Interviewer: The target is a resolvase/invertase-type recombinase catalytic domain-containing protein from Bacillota.

Its sequence: MEKYGYIRVSTKDQNPERQSAAFEKYGIRSENVYLDKASGKNFERPAYQKMLKMVKKGDVITIKSIDRLGRNYGEILDQWRFITKDLSAGIEVLDIIILFI

The starting antibody Fv, numbered sequentially along each chain: VH: EVKLVESGGGLVQPGGSLTLSCATSGFTFSDYNMYWVRQTPEKRLEWVAYIADDGSFQYYSDAVKGRFTISRDNAKNTLFLQMSRLKSEDTAVYYCARLGTGDKDYWGQGTSVTVSS VL: DVVMTQTPLSLPVSLGDQASISCRSSQSLVDSRGINNLHWYLQKPGQSPKLLIYKASNRASGVPDRFSGSGSGTDFTLKISRVEAEDLGVYFCSQNPLGIPFTFGGGTKLEIK

In silico complex, binder last:
Amino acid sequence: MEKYGYIRVSTKDQNPERQSAAFEKYGIRSENVYLDKASGKNFERPAYQKMLKMVKKGDVITIKSIDRLGRNYGEILDQWRFITKDLSAGIEVLDIIILFI
Amino acid sequence: EVKLVESGGGLVQPGGSLTLSCATSGFTFSDYNMYWVRQTPEKRLEWVAYIADDGSFQYYSDAVKGRFTISRDNAKNTLFLQMSRLKSEDTAVYYCARLGTGDKDYWGQGTSVTVSS
Amino acid sequence: DVVMTQTPLSLPVSLGDQASISCRSSQSLVDSRGINNLHWYLQKPGQSPKLLIYKASNRASGVPDRFSGSGSGTDFTLKISRVEAEDLGVYFCSQNPLGIPFTFGGGTKLEIK
């Protein structure tokens, strides 16, 4: 079982180091952390796509919030189903896990 | 000390508009997703809207979708709710809230909105 | 949609009594990790709601040990072992499976008989 972290930053006020530090405390190795920077005109997610190609059955993807999976709720649900059903992998959402721990 | 202070409520006629504000302090606002939750005169709690920490994603309850817009200004530590085409069923106390972080929830004191002809 | 049903709607008590409030959901609230995503809030008169119990049975910071939560799946109970005047108000159960949407029960008013 491998644990992956996905980071998306969309402004210069967000610090990817805080998300990386949280993932490390959660037990995610730095080589398994994938980062995308959103620009004002480009919503391509090359690191996300690379991460998905590495994910195998039983692996876990960790994100800060559910909105990291897409730009709208429909896309979020589509990615959730793809990861959990097609890849047979887990998703962990730090904001929800912290509340429930 | 975490503080959330809502303002901008008032009396408005059906079809009218209002913008609510929530001033925040005591935490790094840009790190947290934010919520609007309302409480009806019958004291029922209803989630209204959600906005991601960086403002890149918003989601609305079916009751307000298409009429309300949630937004944030992370430089000014302020959350907003723009309400349009208000209906009598939108009458409520509106709370700004920081929920789902593994700490305590934080709710403001609420601001009252009354939609009445 | 998940429907949250609280009973009773009103619960009159004497100070010092035990109180018990039920919350039932239309779907199981157990996630794949076995955690029940059910929470309890207390709203005292004139105040905003405050988190009381999270994940069915964990007391939030500063909550007295006379409050306890139990249950699993679809049936959950909040108990107060000895009611004090500061416990009066409206109790809500809630759930938030993905962080959105939040769903709240209709509330239970704890009041002096």

Designer: Every structure and outcome here is computed, not measured in an experiment.

Interviewer: A colleague expects heavy-chain F57G with light-chain L98F to bind more poorly than the starting design. Is that so?

Designer: Yes, predicted binding is weaker, so the start remains the running best. Neither design settles into a reliable position on the target, so contacts cannot explain the effect of removing a ring from CDR-H2 and adding one to CDR-L3.

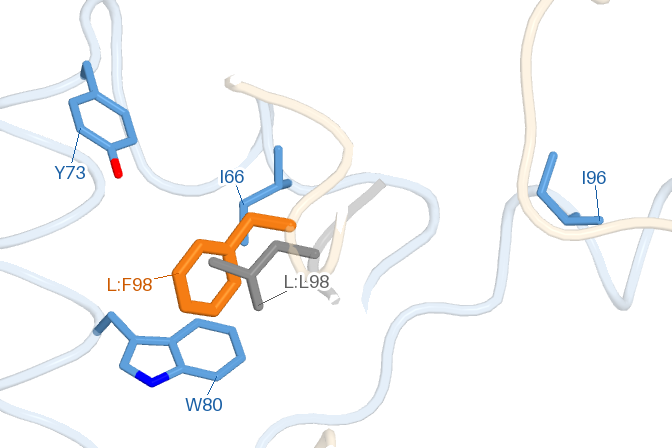
Light-chain L98F, with the old side chain gray, the new one orange, and target I66, Y73, W80 and I96 blue. These views use one predicted model apiece and draw its polar contacts as dashes; the text follows the consensus of the predictions, so the two can differ.

Interviewer: Gain, loss or no change from heavy-chain D53E and G100F with light-chain N37I?

Designer: A predicted loss. These changes lengthen an acid in CDR-H2 and add hydrophobic bulk to CDR-H3 and CDR-L1, but the binder's placement is still too uncertain to offer a reason.

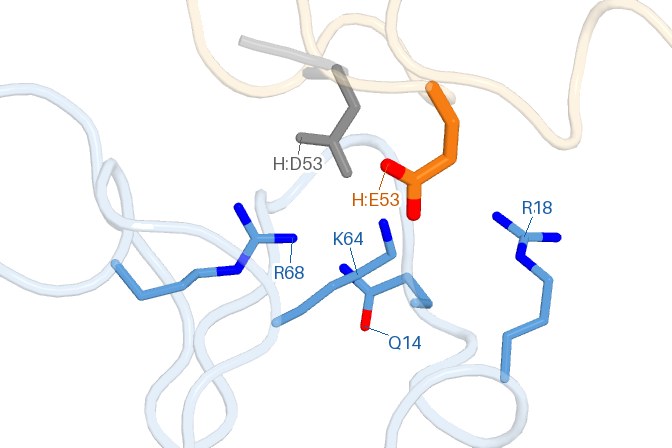
Heavy-chain D53E with target Q14, R18, K64 and R68.

Interviewer: Can you tell me whether heavy-chain S56Y with light-chain P101E improves predicted affinity?

Designer: Yes, predicted affinity improves, and this becomes the running best. The binder now has a defined position. Heavy-chain Y56 in CDR-H2 rests against target R8, A38 and G40, while light-chain E101 in CDR-L3 only grazes target Y73. The tyrosine's broad ring plausibly supplies packing that serine cannot, though the two changes arrive together and either could be responsible.

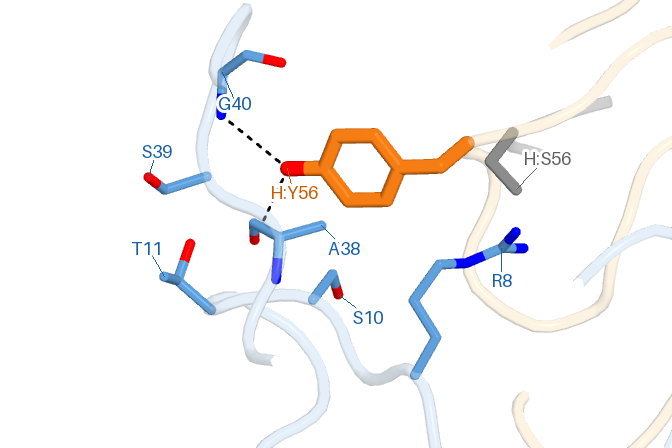
Heavy-chain S56Y with target R8, S10, A38 and G40.

Interviewer: Would heavy-chain G100L and G102Y with light-chain A60F hurt how the binder sticks?

Designer: No, they are predicted to help, and all three carry forward. In CDR-H3, heavy-chain G102 only skims target L99, whereas the tyrosine packs against target D95 and hydrogen-bonds to it, including backbone to backbone. That may anchor the loop. Heavy-chain position 100 makes only faint contact before and after, and light-chain position 60 in CDR-L2 makes none that lasts. The design advances despite losing a hydrogen bond from heavy-chain Y50 to target S65.

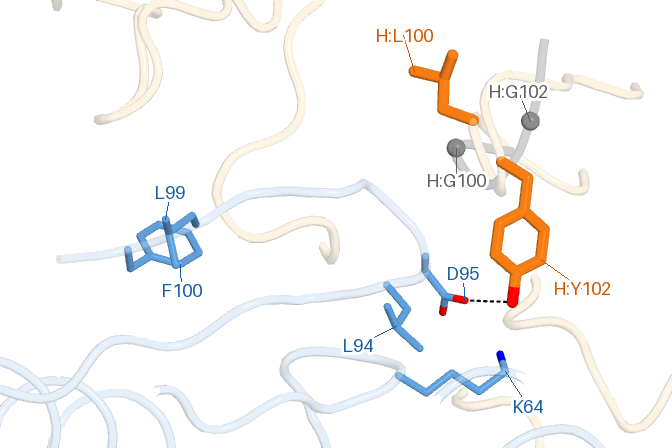
Heavy-chain G102Y and G100L with target L94, D95 and L99.

Interviewer: Is the interaction likely to be reinforced by light-chain D31N, N37S and N96S?

Designer: Yes, greatly reinforced in the prediction, making this the running best. The changed light-chain residues themselves touch little. In CDR-L1, position 31 extends its faint contact from target I98 to L99 and F100, and position 37 now brushes target I98. Position 96 in CDR-L3 loses its slight touch on target I96.

The clearer gains lie elsewhere. Light-chain S32 hydrogen-bonds to the backbone of target I101, light-chain R33 lies against that same residue, and heavy-chain Y102 reaches target L94. Removing a charge and trimming side chains may let the loops settle around this hydrophobic end of the target.

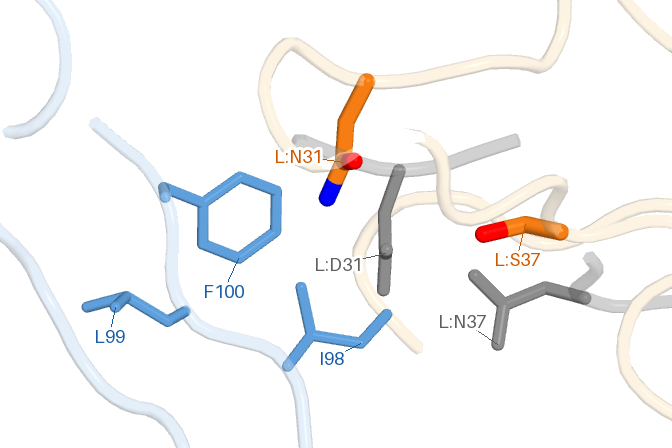
Light-chain D31N and N37S with target I98, L99 and F100.

Interviewer: My colleague expects heavy-chain Y50R and Y56E with light-chain E101M to bind more poorly than the running best. Do you agree?

Designer: Yes, modelled binding is far weaker. Heavy-chain R50 makes a salt bridge with target D67, but gives up the tyrosine's packing there and its hydrogen bond to target S65, which the running best has regained. Heavy-chain Y56 packs against target R8, A38 and F43 and bonds to the N42 backbone; glutamate meets only target S10. Light-chain M101 still lies against target Y73 but loses the hydrogen bond. The whole binder shifts, so no single cause stands out.

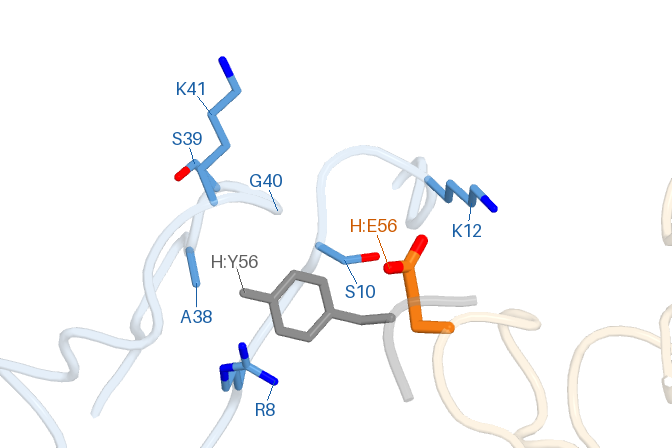
Heavy-chain Y56E with target R8, S10 and A38.

Interviewer: Heavy-chain D53G and Y59F: gain, loss or no change?

Designer: A large computed loss. In the running best's CDR-H2, D53 forms salt bridges with target K64 and R68, and heavy-chain Y59 leans on target Y73. The variant has no dependable placement, so its contacts are unknown. Losing the acid that pairs with those basic residues is a plausible cause, but the missing tyrosine hydroxyl could matter too.

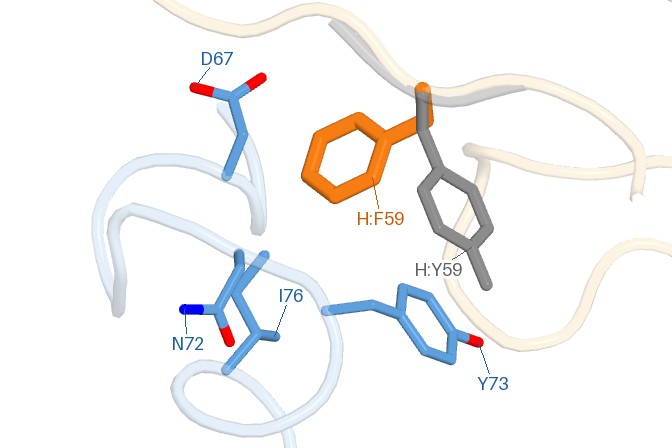
Heavy-chain Y59F, laid onto the earlier design's pose, with target D67, N72, Y73 and I76.

Interviewer: Do heavy-chain Y56D and Y102P with light-chain E101K improve predicted affinity?

Designer: No, predicted affinity drops sharply. Heavy-chain D56 scarcely reaches target R8 and S10. Heavy-chain P102, with neither a backbone NH nor a hydroxyl, loses the hydrogen bonds to target D95, and light-chain K101 keeps only packing against target Y73. The binder moves, breaking the salt bridge from heavy-chain D54 to target R8 and bringing heavy-chain D53 near target D95, where like charges probably repel. New packing against target I98 does not appear to compensate.

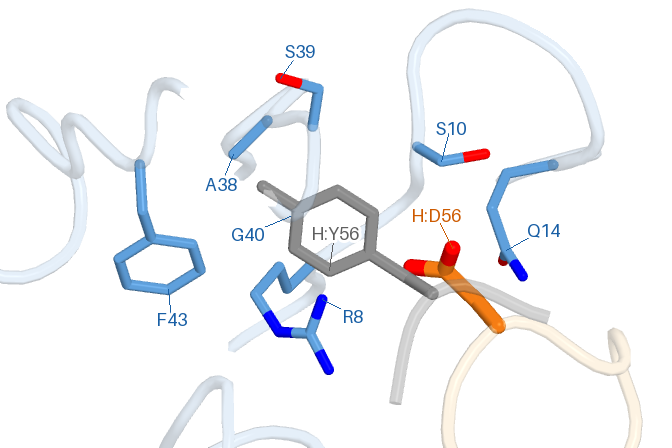
Heavy-chain Y56D with target R8, S10, A38 and F43.

Interviewer: Would heavy-chain S30N and D103V with light-chain I100W hurt binding?

Designer: Yes, they are predicted to hurt badly. Locally they look useful: heavy-chain N30 in CDR-H1 gains hydrogen bonds with target D13 and Q14, and light-chain W100 in CDR-L3 covers target D67 and I76 as well as I66 and Y73. Heavy-chain position 103 stays marginal. However, heavy-chain Y56 loses its hold on target R8 and N42, and heavy-chain T101 comes off target D95. The new contacts may come at the expense of more valuable ones.

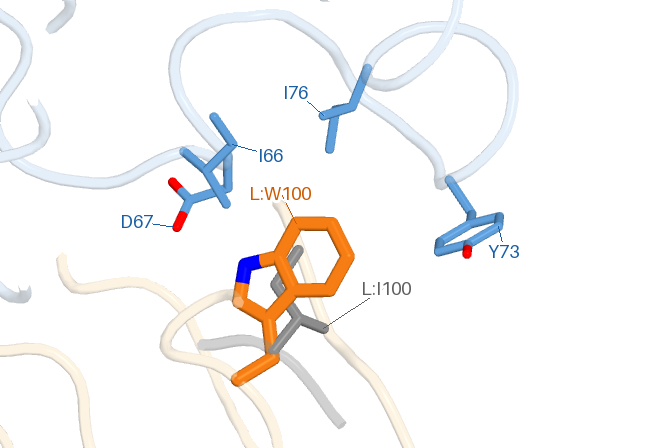
Light-chain I100W with target I66, D67, Y73 and I76.

Interviewer: Are heavy-chain N33G and Y56F with light-chain S32T likely to reinforce the interaction?

Designer: No, it is severely undermined in the prediction. Glycine removes the hydrogen bonds from heavy-chain N33 in CDR-H1 to target S65 and D95. Heavy-chain F56 still packs, now against target S10, A38 and S39, but lacks the hydroxyl and loses the bond to the target N42 backbone. Light-chain T32 lets go of target I101. Each change costs hydrogen bonding, which suggests that these polar contacts matter collectively.

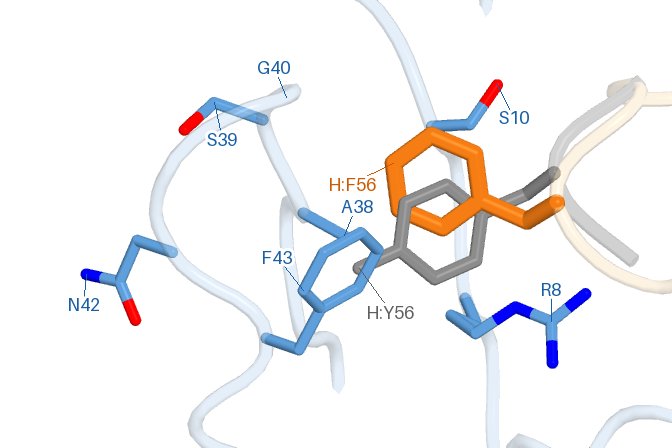
Heavy-chain Y56F with target S10, A38, S39 and N42.

Interviewer: Is my colleague justified in expecting poorer binding from heavy-chain T28D, D54Y and Y56I?

Designer: Yes, predicted binding is much poorer. Heavy-chain Y54 finds target R68 and the D67 backbone, but forfeits the aspartate's salt bridge with target R8. Heavy-chain I56 makes no lasting contact, and heavy-chain D28 loses threonine's faint touch on target R18. I infer that releasing both the acid and the ring from target R8 is costly, though contacts with target D95, L99 and I101 also slip.

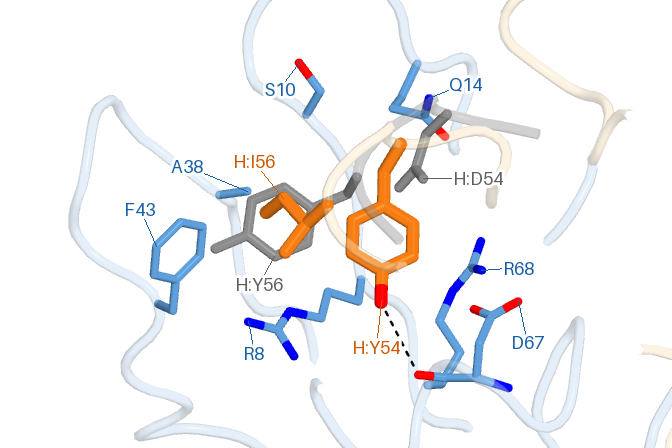
Heavy-chain Y56I and D54Y with target R8, F43, D67 and R68.

Interviewer: Gain, loss or no change from heavy-chain Y56R and F57Y with light-chain N31W?

Designer: A large predicted loss. No trustworthy arrangement emerges, so only the old contacts offer clues. Arginine would put a positive charge beside target R8. Heavy-chain F57 sits among target D67, R71, N72 and I76, where an added hydroxyl might not fit, and tryptophan might crowd target I98 to F100. All of that is conjecture.

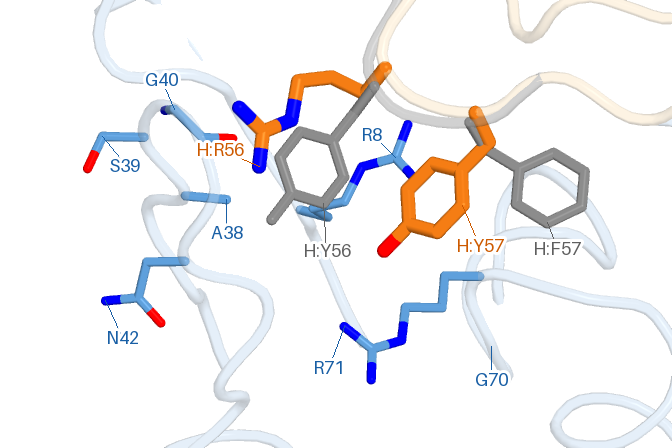
Heavy-chain Y56R and F57Y with target R8, A38, N42 and R71.

Interviewer: Can you say whether heavy-chain N33H, Y50H and F57S improve computed affinity?

Designer: No, computed affinity falls steeply. Heavy-chain H33 keeps a hydrogen bond to target S65 but not to D95, and heavy-chain H50 no longer engages the target. Heavy-chain S57 bonds to target D67, but gives up phenylalanine's broad packing. Heavy-chain D53 and D54 also end up near the acidic target D67, so lost aromatic surface and charge repulsion may both contribute.

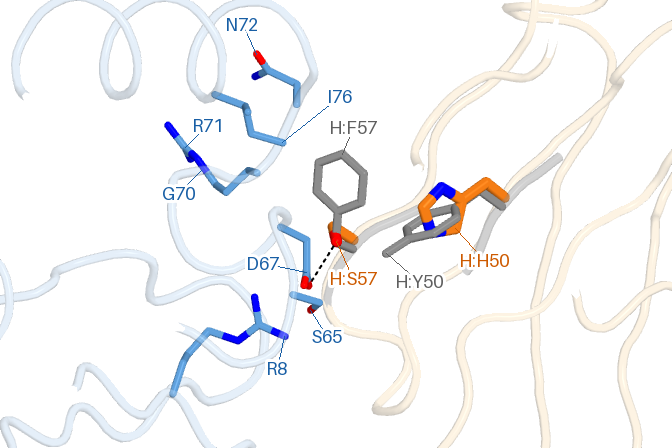
Heavy-chain F57S and Y50H with target S65, D67, R71, N72 and I76.

Interviewer: Would heavy-chain T101S with light-chain I35N and S37T weaken the binder's grip?

Designer: Yes, it is predicted to weaken greatly. Heavy-chain S101 lacks threonine's methyl group and no longer packs against target D95. In CDR-L1, N35 trades isoleucine's hydrophobic contact with target I98 for packing and a backbone hydrogen bond at target I101, while light-chain T37 loses touch. Light-chain S32 and heavy-chain Y56 each lose a hydrogen bond too. The lost nonpolar contacts may help hold the loops in register.

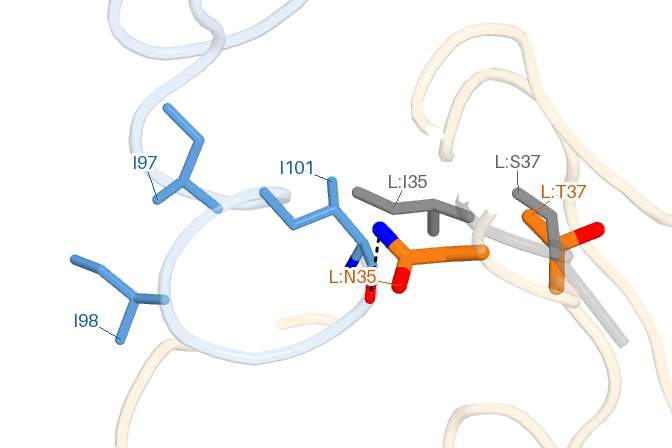
Light-chain I35N and S37T with target I97, I98 and I101.

Interviewer: Is heavy-chain Y102P with light-chain E101K likely to reinforce the interaction?

Designer: No, the modelled interaction is far weaker. Heavy-chain P102 packs against target D95 and I97, and light-chain K101 against target Y73, but both lose their predecessors' hydrogen bonds. Heavy-chain D53 again approaches target D95. This pair appears earlier with heavy-chain Y56D, so a large predicted loss does not require that third change. The pair's separate effects remain unresolved.

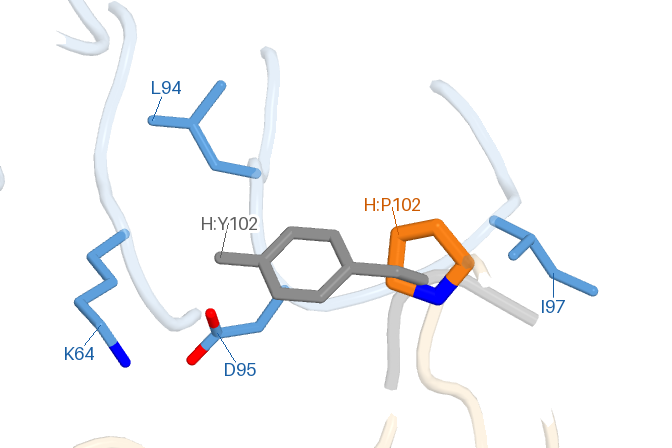
Heavy-chain Y102P with target K64, L94, D95 and I97.

Interviewer: Which design is best overall?

Designer: The one combining heavy-chain S56Y, G100L and G102Y with light-chain D31N, N37S, A60F, N96S and P101E. It is predicted to bind far better than the start, with a confidently modelled interface.

Its sequence: VH: EVKLVESGGGLVQPGGSLTLSCATSGFTFSDYNMYWVRQTPEKRLEWVAYIADDGYFQYYSDAVKGRFTISRDNAKNTLFLQMSRLKSEDTAVYYCARLLTYDKDYWGQGTSVTVSS VL: DVVMTQTPLSLPVSLGDQASISCRSSQSLVNSRGINSLHWYLQKPGQSPKLLIYKASNRFSGVPDRFSGSGSGTDFTLKISRVEAEDLGVYFCSQSPLGIEFTFGGGTKLEIK

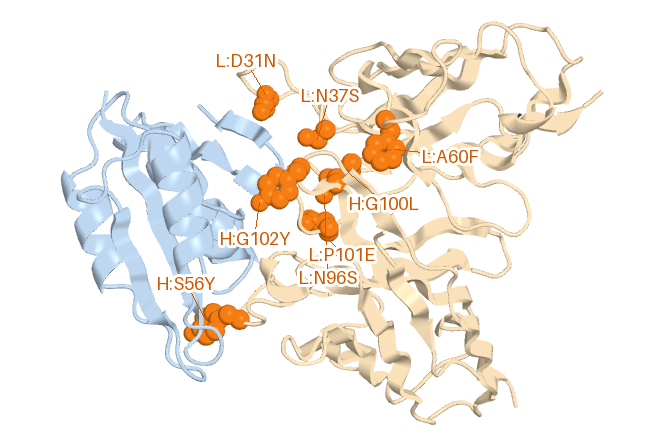
The whole final complex, with the target pale blue, the binder pale orange and side chains that differ from the start as orange spheres.

Interviewer: What does this target want from a binder?

Designer: The predictions favor acids facing its basic residues: heavy-chain D31 at target R18, heavy-chain D53 at target K64 and R68, and heavy-chain D54 at target R8. They also favor aromatic rings at heavy-chain 50, 56, 57, 59 and 102. Tyrosines that both pack and hydrogen-bond suit heavy-chain 50 at target D67, heavy-chain 56 near target R8 and N42, and heavy-chain 102 at target D95, supported by the small polar heavy-chain N33 and T101.

Along the target's hydrophobic end, I96 to I101, they favor packing from light-chain R33 and I35, with light-chain S32 and K55 bonding to its backbone. Around target Y73, they favor aliphatic light-chain L98 and I100 and a hydrogen-bonding glutamate at light-chain 101.

Because the changes come in groups, these preferences are inferences. The predictions argue against stripping CDR-H2 of its acids or rings, putting proline at heavy-chain 102 alongside lysine at light-chain 101, pushing binder acids toward target D67 or D95, and adding contacts that displace established hydrogen bonds.